# Minibinder design review: tumor necrosis factor ligand superfamily member 13

The target is the THD domain of human tumor necrosis factor ligand superfamily member 13.

Target sequence: SVLHLVPINATSKDDSDVTEVMWQPALRRGRGLQAQGYGVRIQDAGVYLLYSQVLFQDVTFTMGQVVSREGQGRQETLFRCIRSMPSHPDRAYNSCYSAGVFHLHQGDILSVIIPRARAKLNLSPHGTFLGFVKL

Starting binder: SKEMKKGVKKVVKVFKKSGGNKKKVIKAFKKFLKKFLKDPELSKKFLRDFKRELKAANKLLAKGKKDKAVEKIEVQVKVQAKFIQ

The two are predicted to dock like this:
């Protein structure tokens, strides 16, 4: 099964130190994966190729994202991507892509977290996306 | 972690008390990296990013914008700390 997601929005709650991305499906084949706004619920356990790209447009020099799994009362980082942003505001674009292969369990919720409140990112589906391919 | 949060606060405290003194603040940040990060290549990258942010924070101090300068340092170290964990 395949689920490729593109952003609807990126938000931070008041008093939050993070920015989260709200996703919508752009390509779906098969079943066993459910988009749930800021997260994706795993319905079918298995081995998945996961990939994430975020296009940052921001002046903070260290940027990046974490792909987090929450399941069975635990939260853990599956993988992360870290980039240095360009110094000059006019050139403050950088993309951060990472991928990995993971065993996911039924009921796991996966999300993309940027560890900065009100992070500036580009919501173009060509620059920011999240995907799952069951192997 | 509690220990990581204490480390972040210590770097911010040195920035505040030293008035952004480069030597003192960079020394404090290097101690933070040595304690929490075992990756030499990522340490070099984080130090470079921190030095750039320190320069930006000191420009804010020069304009009398102390609260914004402190926030800039705190946000940078917190972001880097989250990638270390």
């Amino acid at each position: 099964s395949v689920l490729h997601l593109v952003p609807i929005n990126a938000t931070s709650k008041d008093d939050s130190d993070v920015t989260e991305v709200m996703w919508q499906p752009a390509l779906r084949r098969g079943r066993g994966l459910q988009a749930q706004g800021y997260g994706v619920r795993i319905q079918d356990a298995g081995v998945y190729l996961l990939y994430s790209q975020v296009l940052f447009q921001d002046v903070t020099f260290t940027m990046g994202q974490v792909v987090s799994r929450e399941g069975q009362g635990r939260q853990e980082t599956l993988f992360r991507c870290i980039r240095s942003m360009p110094s000059h505001p006019d050139r403050a674009y950088n993309s951060c892509y990472s991928a990995g292969v993971f065993h996911l369990h039924q009921g796991d919720i996966l999300s993309v977290i940027i560890p900065r409140a009100r992070a500036k990112l580009n919501l173009s589906p060509h620059g920011t996306f999240l995907g799952f391919v069951k192997l | 972690s509690k220990e990581m949060k204490k480390g972040v606060k210590k770097v911010v405290k040195v920035f505040k008390k030293s008035g952004g003194n480069k030597k003192k603040v960079i020394k404090a940040f290097k101690k933070f990296l040595k304690k929490f990060l075992k990756d030499p290549e990522l340490s070099k990258k984080f130090l470079r990013d921190f030095k750039r942010e320190l320069k930006a924070a000191n420009k804010l101090l020069a304009k009398g914008k102390k609260d914004k300068a402190v926030e800039k340092i705190e946000v940078q170290v917190k972001v880097q700390a989250k990638f270390i964990q």

Every structure and every verdict on binding here is a computed prediction, not a measurement.

## Round 1: Arg52→Glu + Phe83→Arg

With Arg52→Glu + Phe83→Arg, the modelled interface deteriorates sharply, and the starting design remains the incumbent. Binder Arg52, on helix 3, ordinarily rests against target Phe61 and hydrogen-bonds to target Ser87. Binder Phe83, on helix 4, covers a largely nonpolar target patch including Gly64, Val66, Ile82 and Pro115. The variant has no reliable pose; reversing one charge or burying another could be responsible.

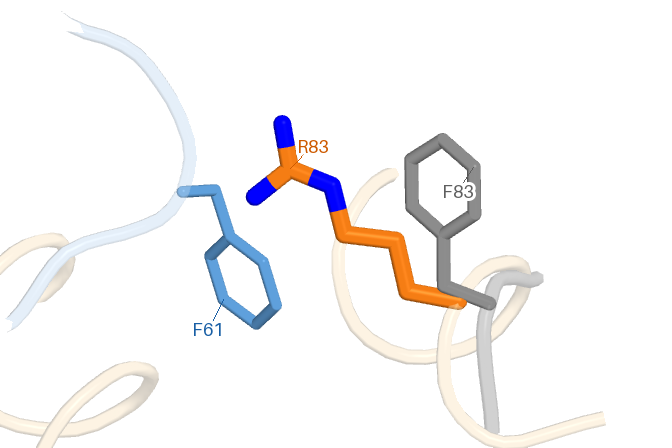
Phe83→Arg with target Phe61, the old binder overlaid on the new pose; old side chains are gray, new ones orange and target residues blue. Each close-up shows one of several predicted models, with close polar atoms joined by dashes; only those that persist from model to model count as bonds in the text.

## Round 2: Phe83→Leu

Phe83→Leu leaves the modelled interface about level and is not kept. Leucine covers less surface but still meets target Gly64, Ile82 and Pro115, and its backbone still hydrogen-bonds to target Arg80. An aromatic ring appears dispensable in this design.

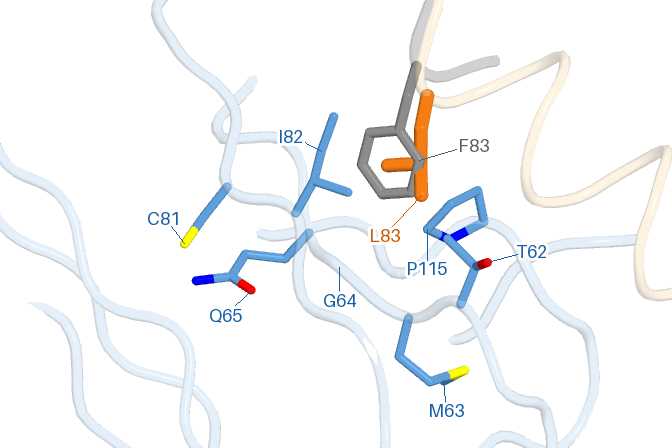
Phe83→Leu among target Thr62, Gly64, Ile82 and Pro115.

## Round 3: Glu53→Thr

Glu53→Thr improves the modelled interface and joins the incumbent. On helix 3, glutamate lies against target Phe61, whereas threonine only grazes it. Binder Gln76 also gains a hydrogen bond to that residue's backbone. The benefit may come from this bond or from removing a charge beside a hydrophobic ring.

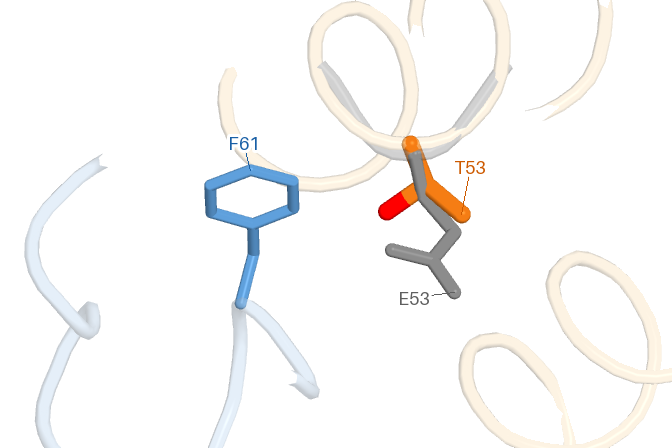
Glu53→Thr beside target Phe61.

## Round 4: Val25→Thr + Val75→Thr

After Val25→Thr + Val75→Thr, the modelled interface is much the same, so the incumbent stays. Binder position 25, on helix 2, makes no lasting target contact either way. On helix 4, Val75 leans on target Arg116, while the more polar threonine merely brushes target Thr60 and Arg116. That packing seems to contribute little.

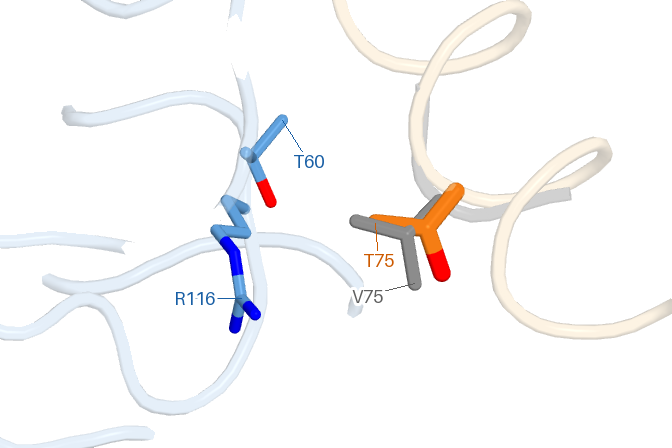
Val75→Thr near target Thr60 and Arg116.

## Round 5: Asp49→Thr

The modelled interface deteriorates with Asp49→Thr, which is dropped. From helix 3, Asp49 hydrogen-bonds to both Thr62 and Ser84 of the target. Threonine preserves the local packing but bonds only to Thr62, and binder Phe46 and Phe83 lose touch with that residue. A branched carboxylate probably bridges the two hydroxyls better than threonine can.

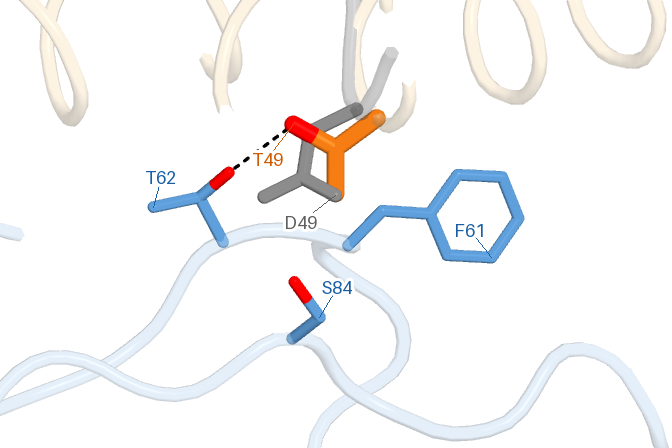
Asp49→Thr with target Phe61, Thr62 and Ser84.

## Round 6: Phe46→Leu + Asp49→Asn + Val79→Ile

Under Phe46→Leu + Asp49→Asn + Val79→Ile, the modelled interface deteriorates severely, and all are discarded. In the incumbent, Phe46 on helix 3 touches target Thr62 and Ile82, and Val79 on helix 4 touches target Thr62, Pro115 and Arg116. Counting Asp49, every altered residue borders target Thr62. That cluster may be disrupted, but no dependable pose shows how.

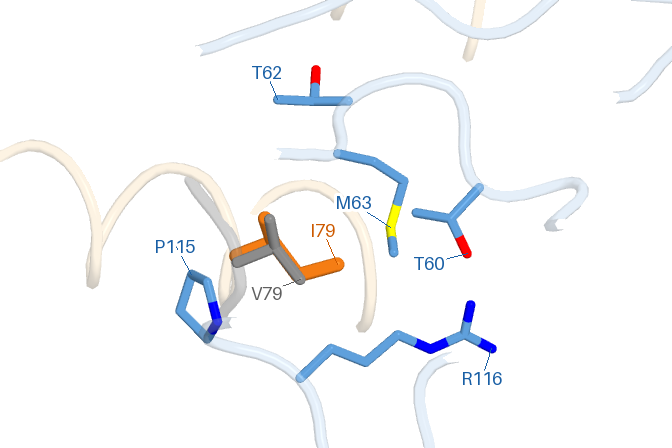
Val79→Ile with target Thr62, Pro115 and Arg116.

## Round 7: Gln76→Asn + Gln80→Met

Gln76→Asn + Gln80→Met makes the modelled interface deteriorate, and the incumbent stands. Both changes lie on helix 4. The shorter asparagine retains a hydrogen bond to target Thr62 but loses those to the target backbone at Phe61 and Thr62. Methionine touches Thr62 without glutamine's hydrogen bond. Either loss of polar pairing could explain the result.

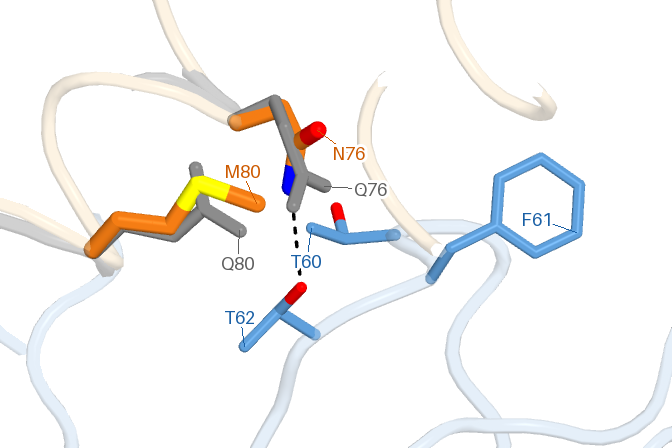
Gln76→Asn + Gln80→Met beside target Thr60, Phe61 and Thr62.

## Round 8: Arg52→Phe + Gln80→Leu + Lys82→Met

A large deterioration of the modelled interface follows Arg52→Phe + Gln80→Leu + Lys82→Met, so none is retained. The original residues meet target Phe61, Thr62 and Pro115, respectively. Leucine cannot reproduce the side-chain hydrogen bond of binder Gln80, but the variant's placement is too uncertain to identify a cause.

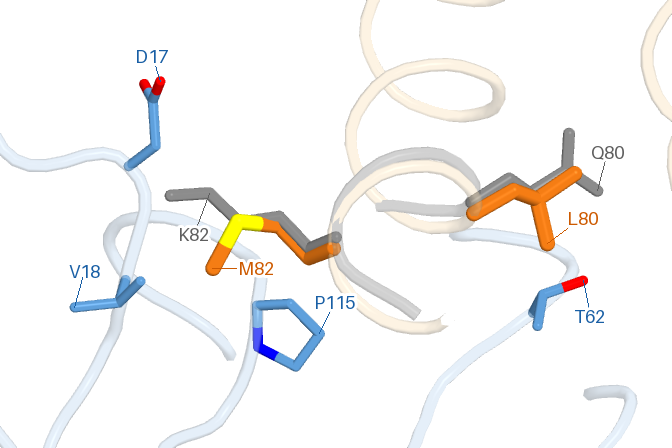
Lys82→Met + Gln80→Leu with target Asp17, Val18, Thr62 and Pro115.

## Round 9: Thr53→Leu + Gln76→Thr + Phe83→Gln

With Thr53→Leu + Gln76→Thr + Phe83→Gln, the modelled interface deteriorates steeply, leaving the incumbent in place. No trustworthy pose emerges. Threonine may be too short for Gln76's bonds to the target backbone, and glutamine may suit Phe83's nonpolar site poorly. The effect of leucine near target Phe61 is unknown.

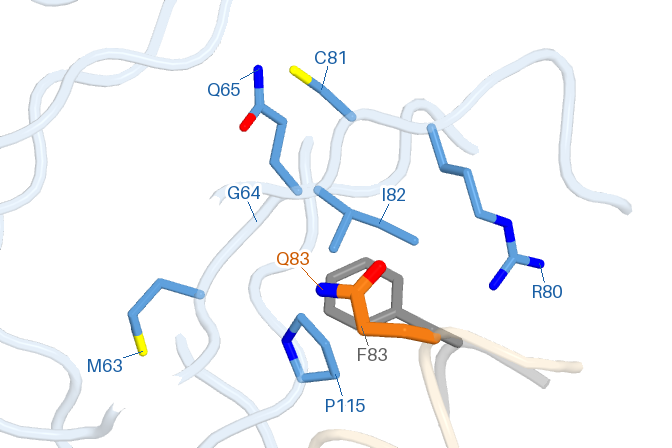
Phe83→Gln with target Gly64, Arg80, Ile82 and Pro115.

## Round 10: Met4→Ile + Lys82→Tyr

The modelled interface improves with Met4→Ile + Lys82→Tyr, and both carry forward. On helix 4, lysine contacts target Pro115, while tyrosine also reaches target Val66. A broad ring plausibly suits these nonpolar residues. Binder position 4, on helix 1, has no persistent target contact, making tyrosine the likelier contributor, though the changes are not tested separately.

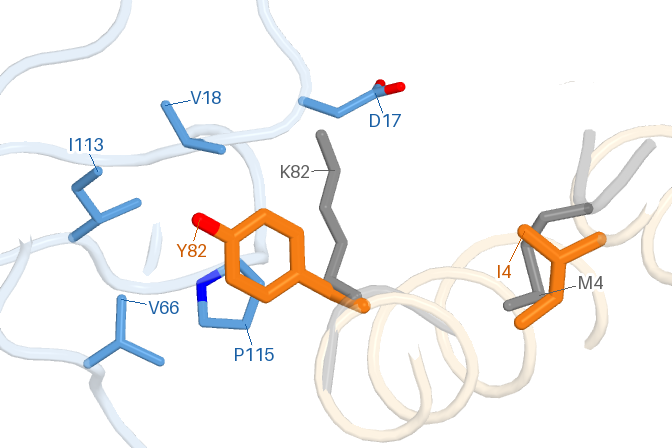
Lys82→Tyr + Met4→Ile, with target Val18, Val66, Ile113 and Pro115.

## Round 11: Lys66→Tyr + Phe83→Leu

Lys66→Tyr + Phe83→Leu is set aside because the modelled interface deteriorates. Binder position 66, on helix 4, engages the target in neither form. Leucine gives up target Met63, Gln65 and Val66, although binder Tyr82 gains target Val18 and Ile113. Since leucine alone is neutral in round 2, the cost could reflect its new surroundings or the accompanying change.

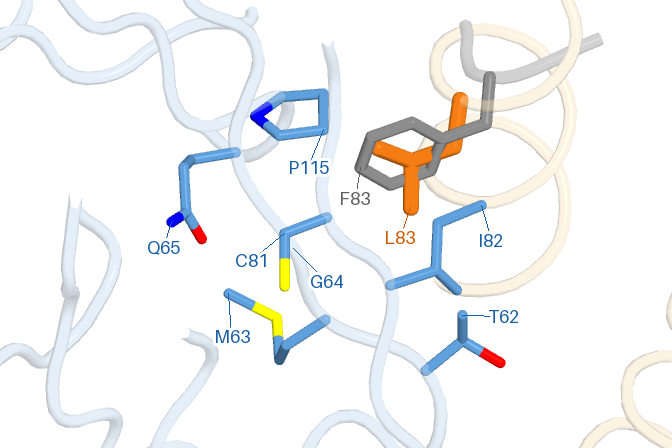
Phe83→Leu beside target Met63, Gly64, Gln65, Ile82 and Pro115.

## Round 12: Arg52→Met + Thr53→Tyr + Phe83→Asn

After Arg52→Met + Thr53→Tyr + Phe83→Asn, the modelled interface deteriorates greatly, and nothing is kept. Methionine cannot make arginine's hydrogen bonds to target Ser87 and the backbone of target Met85. Tyrosine adds bulk near target Phe61, and asparagine replaces a hydrophobic contact with a small polar group. Without a credible pose, each remains a possible cause.

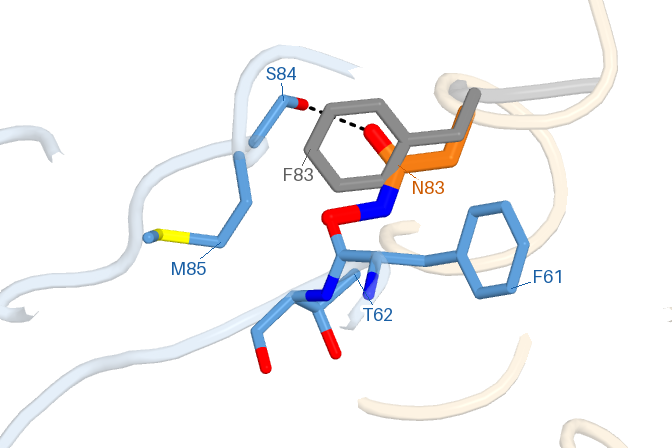
Phe83→Asn with target Phe61, Thr62, Ser84 and Met85, the old binder overlaid on the new pose.

## Round 13: Val79→Ile + Phe83→Leu

The modelled interface deteriorates under Val79→Ile + Phe83→Leu, so the incumbent holds. Isoleucine adds target Thr60 and Met63 to valine's contacts, while leucine again covers less than phenylalanine. Helix 3 also gains contacts with target Phe61 and Ser84. These mixed shifts do not clearly explain the decline.

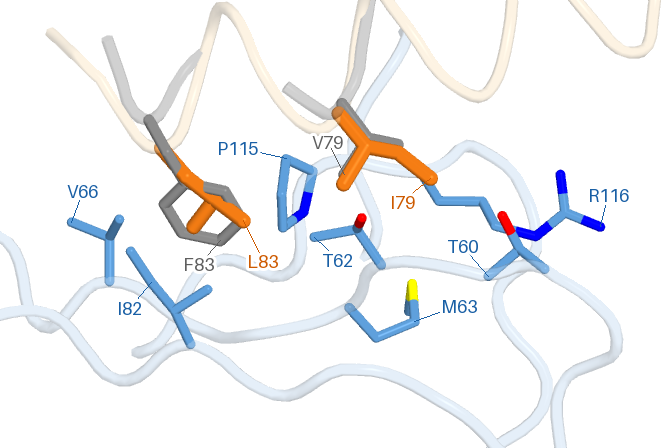
Phe83→Leu + Val79→Ile among target Thr60, Met63, Ile82 and Pro115.

## Round 14: Phe46→Leu + Arg52→Ile + Gln76→Ser

Phe46→Leu + Arg52→Ile + Gln76→Ser causes the modelled interface to deteriorate sharply and is rejected. The binder cannot be placed with confidence. All three side chains shrink, possibly costing packing at target Ile82 and hydrogen bonds around target Ser87 and Thr62.

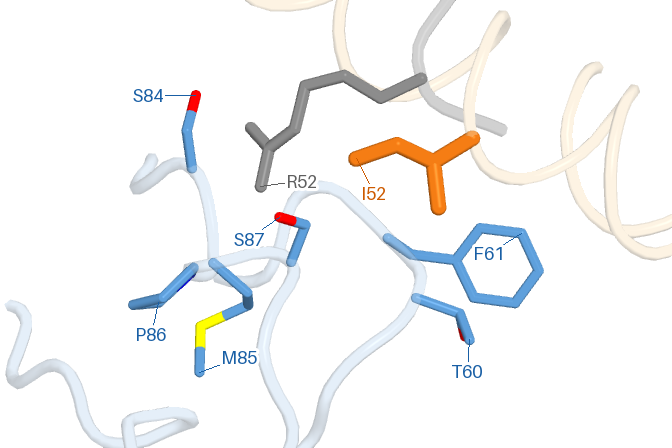
Arg52→Ile with target Phe61, Met85, Pro86 and Ser87.

## Round 15: Lys17→Glu + Lys45→Met + Lys59→Glu

The modelled interface holds steady through Lys17→Glu + Lys45→Met + Lys59→Glu, and none is adopted. The incumbent's Lys45, on helix 3, has no stable target contact, whereas methionine lies against target Ile82, Arg83 and Ser84. Binder positions 17 and 59, on helices 1 and 3, stay off the interface. The extra packing brings no net gain in this combination.

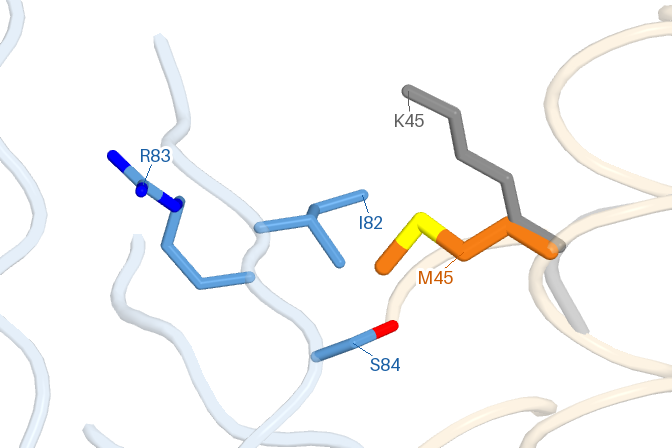
Lys45→Met beside target Ile82, Arg83 and Ser84.

## Round 16: Lys45→Met + Ala56→Val + Phe83→Leu

With Lys45→Met + Ala56→Val + Phe83→Leu, the modelled interface improves, giving a new incumbent. Methionine reaches target Arg83 and Ser84, and valine, farther along helix 3, settles against target Phe61, which alanine only skims. Leucine retains target Gly64, Ile82 and Pro115, while binder Tyr82 gains target Ile113. Added nonpolar packing along helix 3 is a plausible reason, but no single change can take the credit.

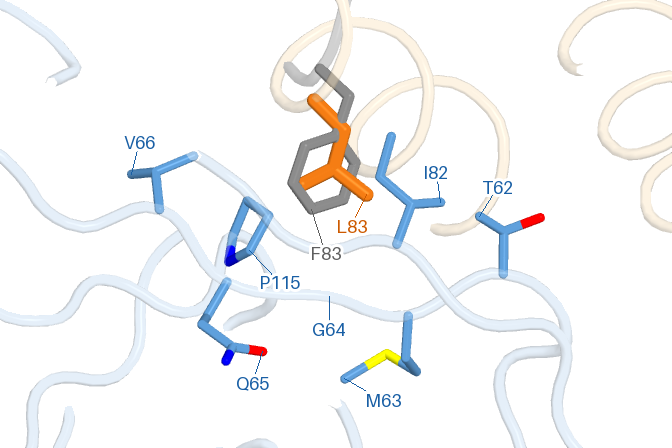
Phe83→Leu with target Gly64, Val66, Ile82 and Pro115.

## Round 17: Val75→Thr

Val75→Thr makes no appreciable difference to the modelled interface, and valine stays. These similarly shaped side chains both rest on target Arg116. As in round 4, the position appears to tolerate a hydroxyl.

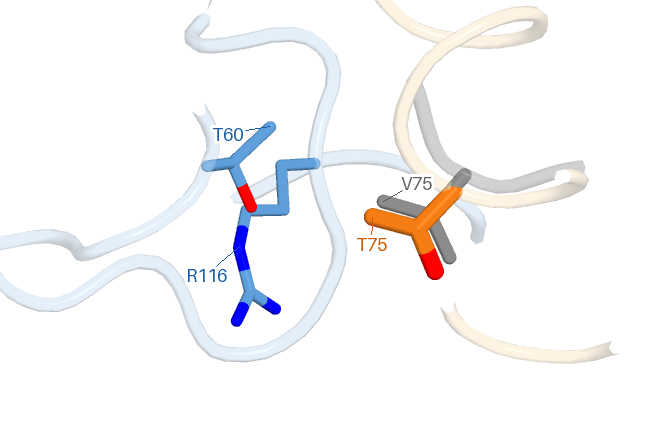
Val75→Thr beside target Thr60 and Arg116.

## Round 18: Lys66→Arg + Leu83→Phe

Following Lys66→Arg + Leu83→Phe, the modelled interface is essentially unchanged, and the incumbent remains. Binder position 66 still lacks a lasting contact. The restored phenylalanine touches the same target residues as leucine, Gly64, Ile82 and Pro115, which may be why its size offers no advantage.

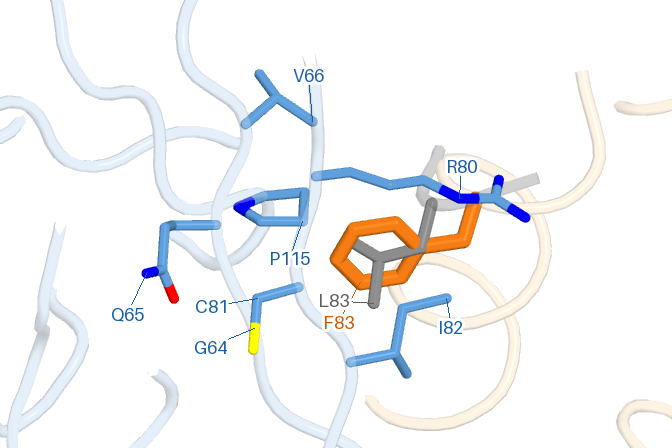
Leu83→Phe among target Gly64, Arg80, Ile82 and Pro115.

## Round 19: Asp49→Thr

With Asp49→Thr, the modelled interface deteriorates severely, so aspartate stays. Threonine again keeps the hydrogen bond to target Thr62 and loses the one to target Ser84. This supports the importance of the bridge, although the contacts do not explain why the penalty exceeds that of round 5.

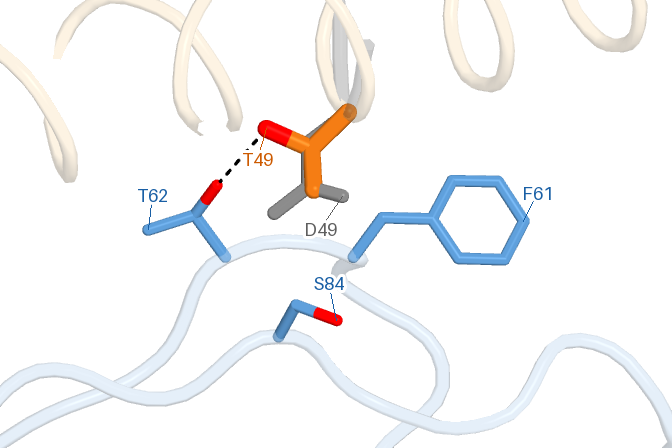
Asp49→Thr beside target Phe61, Thr62 and Ser84.

## The resulting design

The best design comes from round 16 and carries Met4→Ile + Lys45→Met + Glu53→Thr + Ala56→Val + Lys82→Tyr + Phe83→Leu. Its modelled interface improves greatly on the start and is predicted with moderate confidence.

Final binder: SKEIKKGVKKVVKVFKKSGGNKKKVIKAFKKFLKKFLKDPELSKMFLRDFKRTLKVANKLLAKGKKDKAVEKIEVQVKVQAYLIQ

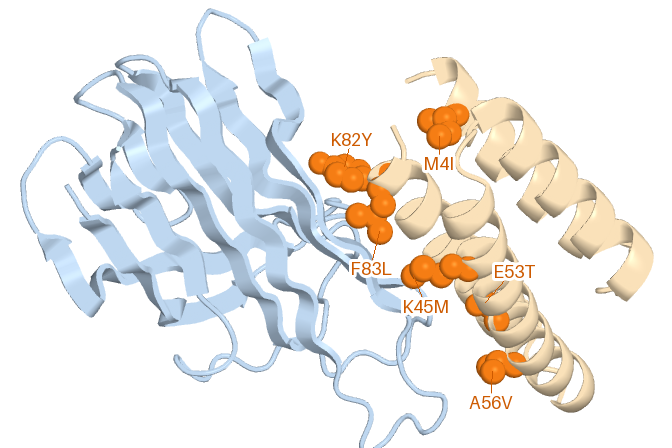
The final complex, with the target pale blue, the binder pale orange and side chains that differ from the start as orange spheres.

## What this target wants from a binder

The predictions favor a polar center flanked by nonpolar packing, presented by binder helices 3 and 4. The clearest preference is for binder Asp49, bridging target Thr62 and Ser84. Binder Gln76 and Gln80 add hydrogen bonds around target Phe61 and Thr62, and binder Arg52 reaches the target loop at Met85 and Ser87. Long polar side chains seem preferred at these three positions, though they are only changed alongside others.

Near target Phe61, the predictions favor threonine over glutamate at binder position 53. Binder Met45 and Val56 belong to one favorable combination, and Tyr82, which covers target Val66, Ile113 and Pro115, belongs to another. Binder position 83 accepts phenylalanine or, depending on the accompanying changes, leucine. Position 75 takes valine or threonine, while Phe46 and Val79 are best retained on the limited evidence available.

The predictions argue against threonine at binder position 49, shorter side chains at 76, loss of arginine at 52, and polar or charged residues at 83, with only the first tested alone. Extra contacts do not by themselves ensure stronger predicted binding.